# Designing a nanobody against an ECF sigma factor

The target is an RNA polymerase sigma-70 factor of the ECF subfamily, from Flammeovirgaceae.

Target sequence: MINEALLDNFLKGDHYAFRIVFEAYSPRVYGMCYGYFKSREDSEELVQDIFVKLWKYRANIDVTRGVEAYLFRMTKNEIINKIRKSELQTVGYSNVESQLYQEENPEEITDFKFKSEKVKTLIEELPEKSKAVFIARRMENKSNKEVAEEFGLSIKTVENHMTRALSFLRKRMVEEDIMIWIVIWCCSQDFFKNL

Starting nanobody: QVKLQQSGGGLVQPGGSLRLSCAASESFTGLNLMGWYRQAPGNQRELVATIFNNGAIYYADSVKGRFTISRDNAKNTVYLQMNNLEPGDTAVYYCNLYLFYIHRPNEEYWGQGTQVTVSS

Folding the sequences together gives this model.
């Protein structure tokens, strides 16, 4: 799809190469953003910001890993950054935001994959009812009302299952931003696979 | 349907200056690229300069340092300031707009063309 010559032209600032890269990958990037934000407008805005950053930082792309790997990692980082601002309600900037504009290294890639797989494993360890509710809410993107109707539960009971599932994951992950890793897991499973 | 209305151009002596303008009939919220191409008689249309709505710019090597592209997003207008003009710059100049879409084919629009003549 993206050949070596096109990648070379993209790295040199060729605007035609940018058009092709955008056409090839923007639906996948959109699917990742939409999987969490459930807003066409917010997702489209984030896609544009991501591709502008890809263009701006094109010199940092590791040619051995290619533009696709770099783009998807950048996308995950931008999703994480937006979630942190929303969930934590903080105005301050963290070291995480400064790292989003840096080239990734092998240790960060390995840690990222390890944490993502750990969240997957912990989700599998949830009590069976809570796991089913959690998957329906986060992977299948159903509302609390939809899940309540499907499982024959009250909306409050669905909310309680979600709260307990998140508490379970936070206790076992020891990560302050477990929600970020849940979103990454959902994006990689739900919308990325369907693109 | 988007329309691109060009203005400016004309006849100028070598070393002179001209400014081209191109106004789009509509505003755009998504990522878009405006720019200028030119075509001399007997030649293929060639890229001169482009500018994204976020301000990122590209120039062809033949015009670097002599031409300046800018845009006013509030007016949906792109400008090309052409300085130190040479006879080789003689061509019809076309405004171009490229709209990036995620879920449907991208769209491309062209202006009507503006003659620039640099007479020796």
């Amino acid at each position: 799809m993206i050949n070596e010559a096109l990648l070379d032209n993209f790295l040199k600032g060729d605007h035609y190469a940018f058009r092709i890269v955008f056409e090839a990958y923007s639906p996948r990037v959109y699917g990742m953003c939409y999987g969490y934000f459930k807003s066409r407008e917010d997702s489209e805005e984030l896609v544009q910001d991501i591709f502008v950053k890809l263009w701006k930082y094109r010199a940092n792309i590791d040619v051995t890993r290619g533009v696709e790997a770099y783009l998807f990692r950048m996308t995950k980082n931008e999703i994480i950054n937006k979630i942190r601002k929303s969930e934590l309600q903080t105005v301050g900037y963290s070291n995480v935001e400064s790292q989003l504009y840096q080239e990734e290294n092998p240790e960060e890639i390995t840690d990222f994959k390890f944490k993502s797989e750990k969240v997957k494993t912990l989700i599998e360890e949830l009590p069976e009812k809570s796991k089913a509710v959690f998957i329906a809410r986060r992977m299948e993107n159903k509302s609390n009302k939809e899940v309540a109707e499907e499982f024959g539960l009250s909306i409050k009971t669905v909310e309680n299952h979600m709260t307990r599932a998140l508490s379970f994951l936070r206790k076992r992950m020891v990560e302050e931003d477990i929600m970020i890793w849940i979103v990454i897991w959902c994006c990689s499973q739900d919308f990325f696979k369907n693109l | 349907q988007v329309k691109l209305q060009q203005s400016g151009g004309g006849l100028v002596q070598p070393g002179g200056s001209l400014r081209l303008s191109c106004a789009a009939s509509e505003s755009f919220t998504g990522l878009n690229l405006m720019g200028w191409y030119r075509q001399a008689p007997g030649n293929q249309r060639e890229l001169v300069a482009t500018i994204f709505n976020n301000g990122a710019i590209y120039y062809a090597d033949s015009v670097k340092g002599r031409f300046t592209i800018s845009r006013d997003n509030a007016k949906n207008t792109v400008y090309l300031q052409m300085n130190n003009l040479e006879p080789g710059d003689t061509a019809v100049y076309y405004c171009n707009l490229y709209l990036f879409y995620i879920h449907r084919p991208n769209e491309e629009y062209w202006g009507q063309g503006t003659q620039v003549t640099v007479s020796s």

Nanobody residues are numbered sequentially, without an antibody numbering scheme. All structures and changes in binding described here come from computation, not experiment.

The site lies on the target's helices. The nanobody's CDR1 sets Leu31 against target Phe22 and Gln48, while CDR2 touches Phe18 and Val52. CDR3 covers a stretch from Phe18 to Tyr30, and its Glu108 forms a salt bridge with target Arg19.

## Tyr98Lys

Tyr98Lys, in CDR3, is superior to the starting design by the score and is carried forward. The tyrosine rests against target Arg19, whereas the lysine only grazes His15. No new bond explains the gain, though removing a bulky ring may give Arg19 more room.

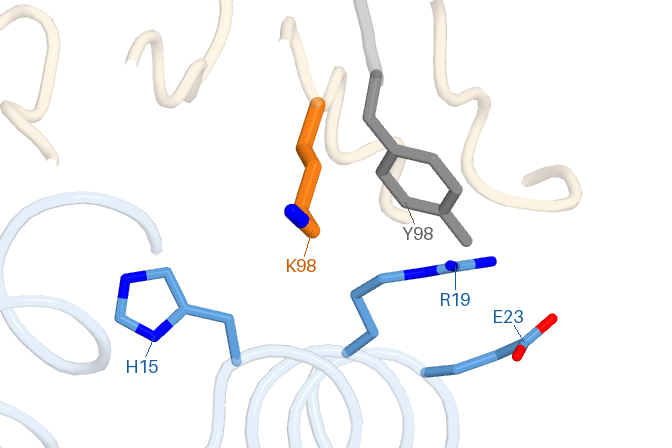
Tyr98Lys near target His15, Arg19 and Glu23, with the old side chain gray, the new one orange and target residues blue. Each close-up shows one of several predicted models, with close polar atoms joined by dashes; some don't hold up in repeat predictions, and the text doesn't count them.

## Thr29Tyr and Thr50Val

With Thr29Tyr in CDR1 and Thr50Val in CDR2, the design is far inferior to the best design so far. Thr29 originally brushes target Gln48, and Thr50 packs against and hydrogen-bonds to His15. The variant has no reliable pose. Valine keeps threonine's shape without its hydroxyl, but the bulky tyrosine could equally be responsible.

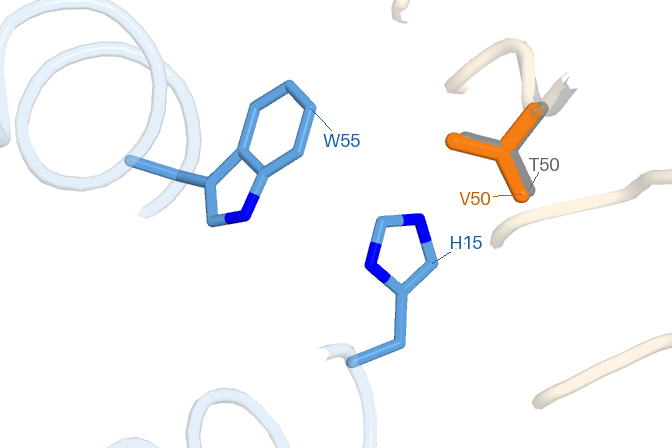
Thr50Val, overlaid on the earlier pose, with target His15 and Trp55.

## Tyr58Phe and Ile102Arg

Combining Tyr58Phe in CDR2 with Ile102Arg in CDR3 gives a much inferior score. Before mutation, Tyr58 lies against target His15 and Trp55, and Ile102 nestles among Ser26, Tyr30, Glu44 and Val47. Afterwards the model cannot place the nanobody with confidence. A long, charged arginine may fit poorly there despite the nearby glutamate, although the loss of Tyr58's hydroxyl is not tested separately.

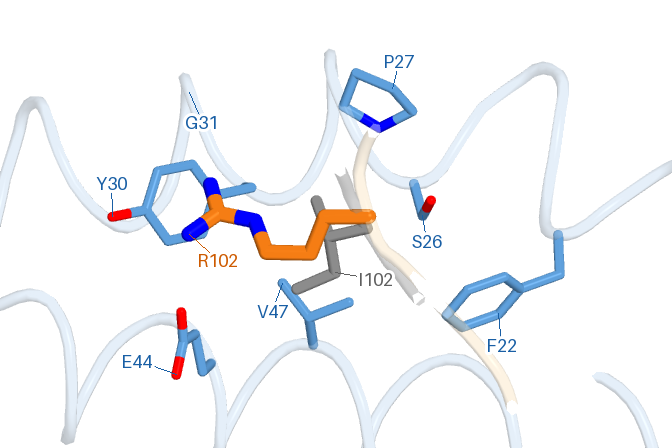
Ile102Arg, overlaid on the earlier pose, among target Ser26, Tyr30, Glu44 and Val47.

## Lys98Arg and Glu108Asp

The CDR3 mutations Lys98Arg and Glu108Asp preserve charge, yet the design is far inferior by the score. Lys98's light touch on target His15 and Glu108's salt bridge to Arg19 give way to an uncertain pose. Aspartate may be too short to reach Arg19, or the broader arginine may crowd it.

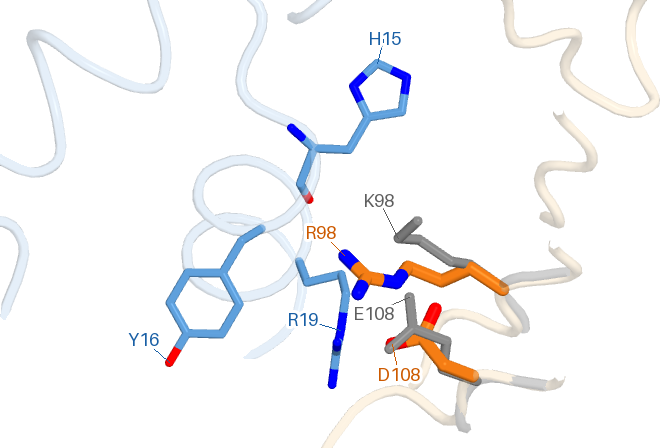
Lys98Arg and Glu108Asp, overlaid on the earlier pose, near target His15, Tyr16 and Arg19.

## His103Phe and Asn106Ser

His103Phe and Asn106Ser, both in CDR3, make a superior design by the score, and it becomes the best design so far. Phenylalanine keeps histidine's contact with target Tyr30 and also reaches Phe192. Where asparagine only skims the surface, serine packs against Arg19 and hydrogen-bonds to Glu23 through both backbone and side chain.

Elsewhere, nanobody Ile102 gains contact with Pro27 and Thr29 gains a backbone hydrogen bond to Gln48, while Glu108 loses its salt bridge. A less polar ring and a smaller polar side chain may together seat the loop more closely.

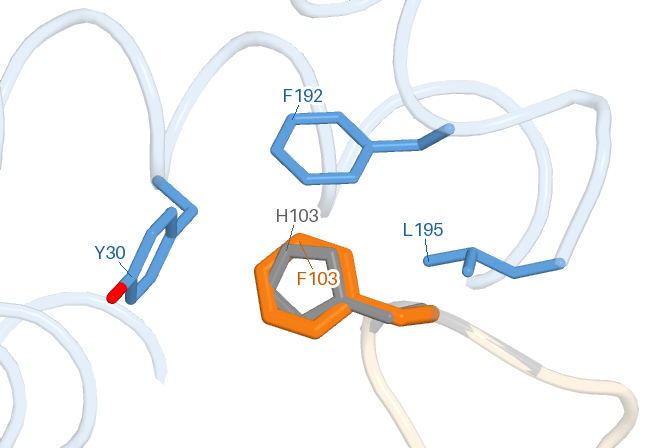
His103Phe, with the old binder overlaid on the new pose, near target Tyr30, Phe192 and Leu195.

## Asn54Thr and Ser106Gly

The score is much inferior after Asn54Thr in CDR2 and Ser106Gly in CDR3. Asn54 previously touches target Val52 and Ser106 bonds to Glu23, but no dependable pose emerges for the variant. Glycine removes the bonding hydroxyl and may loosen the loop. The branched threonine could also contribute.

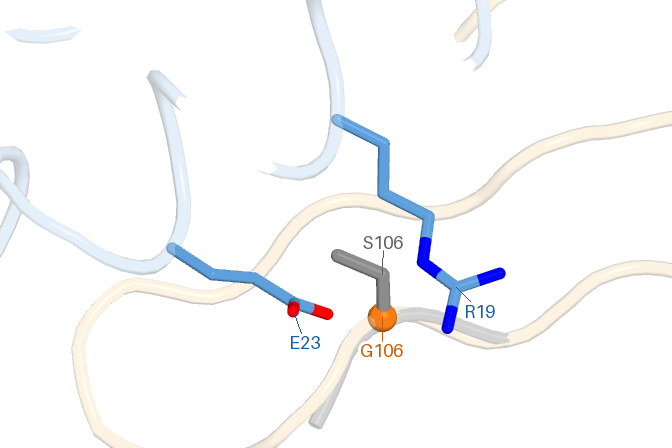
Ser106Gly, overlaid on the earlier pose, beside target Arg19 and Glu23.

## Phe100Tyr

On its own, Phe100Tyr in CDR3 is far inferior by the score. Phenylalanine sits against target Phe18, Arg19 and Phe22, whereas the tyrosine variant cannot be confidently positioned. The only addition is a hydroxyl, which suggests that this largely aromatic patch lacks either room or a hydrogen-bonding partner for it.

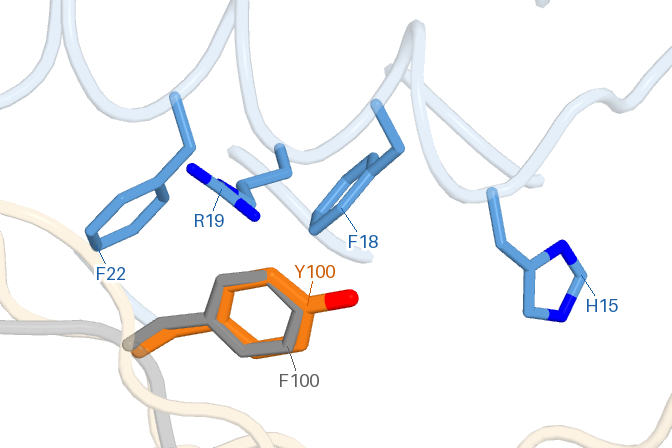
Phe100Tyr, overlaid on the earlier pose, with target His15, Phe18, Arg19 and Phe22.

## Leu33Asn and Phe103Trp

Leu33Asn in CDR1, paired with Phe103Trp in CDR3, yields another greatly inferior score. Leu33 starts against target His15, and Phe103 against Tyr30 and Phe192. The variant's placement is unresolved. Making the first contact polar or enlarging the second could each disrupt packing.

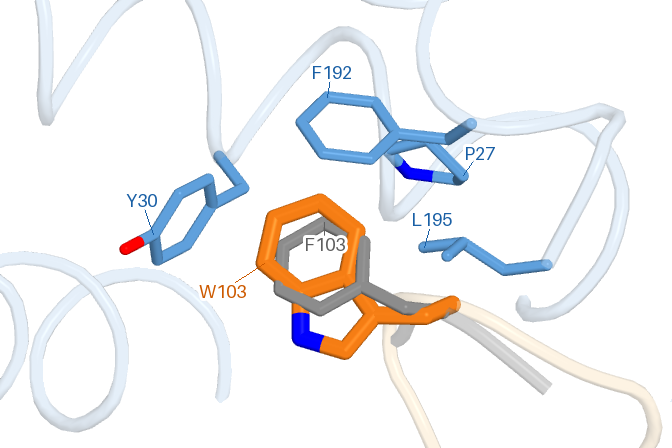
Phe103Trp, overlaid on the earlier pose, near target Pro27, Tyr30, Phe192 and Leu195.

## Ile102Pro and Phe103Ile

Ile102Pro and Phe103Ile, neighbors in CDR3, are together far inferior by the score. Proline retains contact with target Tyr30, Glu44 and Val47 and makes a backbone hydrogen bond to Ser26, but gives up isoleucine's packing on Phe22 and Pro27. Ile103 keeps Tyr30 and loses Phe192. Nanobody Phe52 also leaves Val52, and Ser106 stops packing on Arg19. Hydrophobicity alone seems insufficient when the shapes cover less surface.

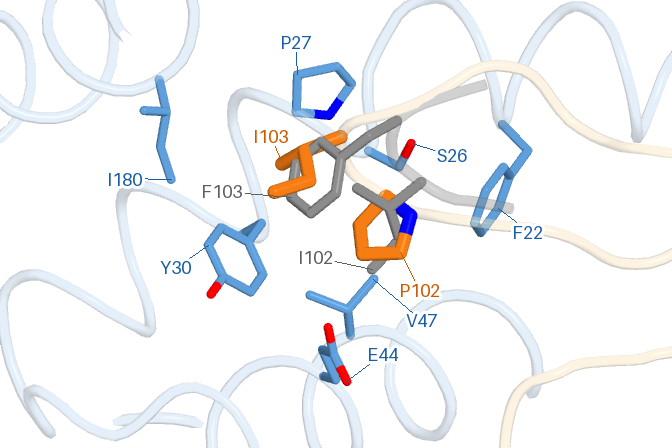
Ile102Pro and Phe103Ile among target Phe22, Ser26, Pro27, Tyr30, Glu44 and Val47.

## Lys98Tyr and Ser106Asn

Restoring two starting residues through Lys98Tyr and Ser106Asn leaves the design far inferior to the best design so far. Tyr98 returns to target Arg19, and Glu108 regains its salt bridge. Asn106 hydrogen-bonds to Glu23 but lacks serine's backbone bond and packing against Arg19. Phe103 and the salt bridge apparently cannot compensate, although the two reversions cannot be weighed separately.

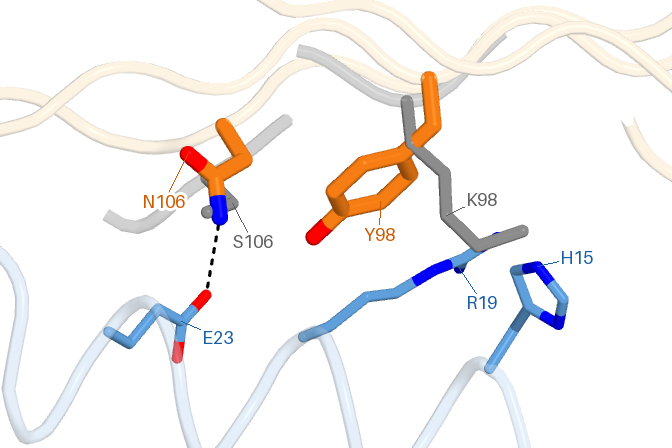
Lys98Tyr and Ser106Asn near target His15, Arg19 and Glu23.

## Phe103Arg

The single mutation Phe103Arg is inferior by the score. Phenylalanine packs against target Tyr30 and Phe192, while arginine scarcely reaches Tyr30. Arginine can stack on aromatic rings, but this surface appears better served by a nonpolar ring.

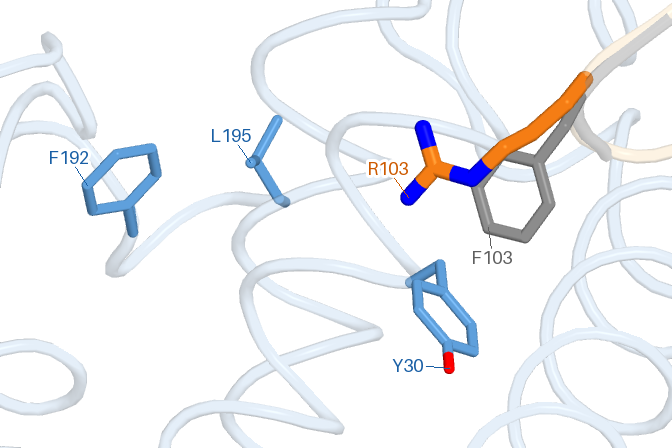
Phe103Arg beside target Tyr30, Phe192 and Leu195.

## Phe100Trp and Pro105Ile

A much inferior score follows Phe100Trp and Pro105Ile in CDR3. The pose shifts, and Trp100 meets target Ile20 instead of Phe18, Arg19 and Phe22. Position 105 exchanges slight contact with Glu23 for a backbone hydrogen bond to Asp190. Nanobody Thr29, Leu31 and Thr50 all lose contacts. Tryptophan may be too large for the original patch, though replacing proline could also reshape the loop.

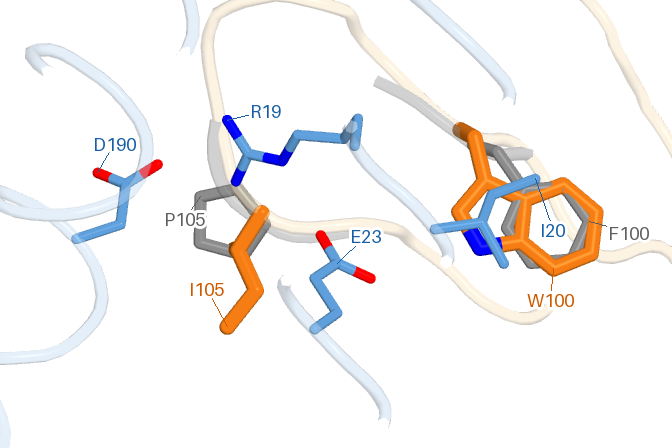
Phe100Trp and Pro105Ile, with the old binder overlaid on the new pose, near target Arg19, Ile20, Glu23 and Asp190.

## Ala56Val and Tyr58Glu

In CDR2, Ala56Val and Tyr58Glu prove superior by the score, and both are kept. Valine packs against target Val52, which alanine hardly reaches. Glutamate gives up tyrosine's contact with His15, but packs against and hydrogen-bonds to Trp55 and forms a salt bridge with Arg58. The added packing and charge pairing plausibly outweigh the loss of nanobody Thr50's hydrogen bond to His15.

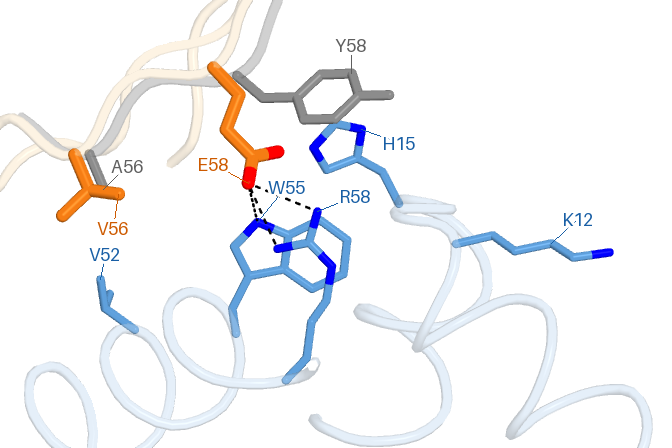
Ala56Val and Tyr58Glu near target His15, Val52, Trp55 and Arg58.

## Phe52Ile and Phe103Tyr

By the score, Phe52Ile in CDR2 with Phe103Tyr in CDR3 is inferior to the best design so far. Phe52 spans target Phe18, Val52 and Trp55, but isoleucine retains only Trp55. Nanobody Asn54 and Val56 also lose Val52, with Val56 moving to Lys56. Tyr103 touches Pro27 and Tyr30 just as phenylalanine does. The thinner CDR2 packing is thus the likelier cause, though a cost from the added hydroxyl remains possible.

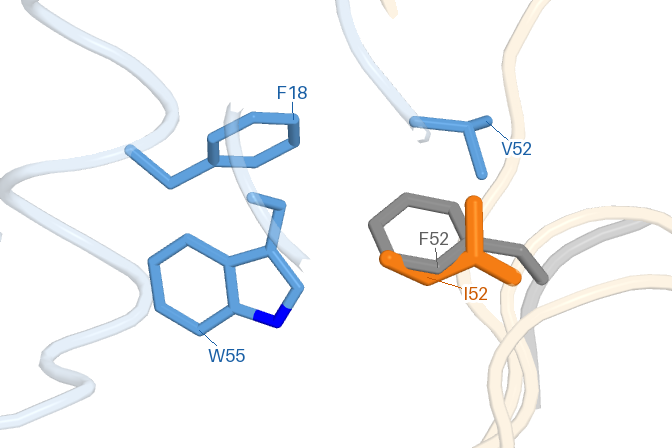
Phe52Ile with target Phe18, Val52 and Trp55.

## Gly30His

Gly30His in CDR1 leaves the score essentially unchanged and is not adopted. Both residues merely brush target Gln48, so the added ring seems to find little to engage.

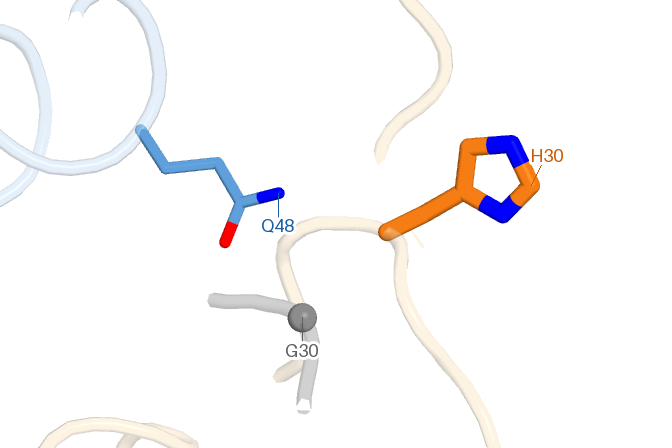
Gly30His beside target Gln48.

## What the target favors

The best design overall carries Ala56Val, Tyr58Glu, Tyr98Lys, His103Phe and Asn106Ser. It is far superior to the start by the score, and its interface is predicted with confidence.

Final nanobody: QVKLQQSGGGLVQPGGSLRLSCAASESFTGLNLMGWYRQAPGNQRELVATIFNNGVIEYADSVKGRFTISRDNAKNTVYLQMNNLEPGDTAVYYCNLKLFYIFRPSEEYWGQGTQVTVSS

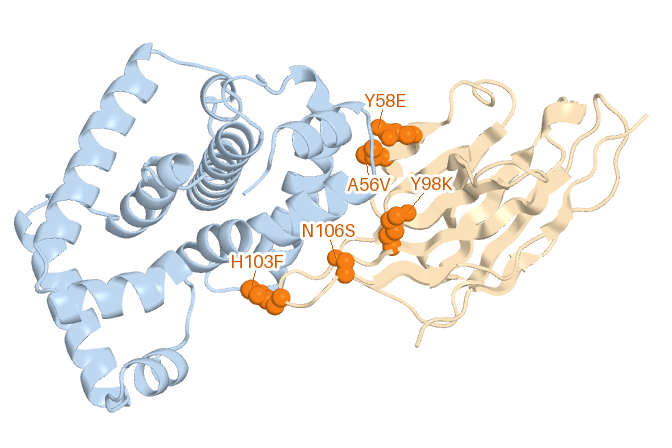
The final complex, with the target pale blue, the nanobody pale orange and side chains that differ from the start as orange spheres.

The predictions favor a closely fitted hydrophobic center. Nanobody Phe100 and Leu31 cover target Phe18 and Phe22, Ile102 fills the space between Phe22, Tyr30 and Val47, and Phe103 lies against Pro27 and Tyr30. In CDR2, Phe52 spans Phe18, Val52 and Trp55, with Val56 adding packing on Val52.

Around this center they favor well-placed polar groups: a small hydroxyl-bearing residue at nanobody position 106 for target Glu23, a carboxylate at 58 for Trp55 and Arg58, and hydrogen bonds from Thr29 and Asn53 to Gln48. Lysine is preferred to tyrosine at 98, beside His15.

The clearest things to avoid are tyrosine at 100 and arginine at 103, each tested alone. Paired mutations also argue, less decisively, against tryptophan at either position, arginine or proline at 102, loss of the ring at 52, and replacement of Ser106.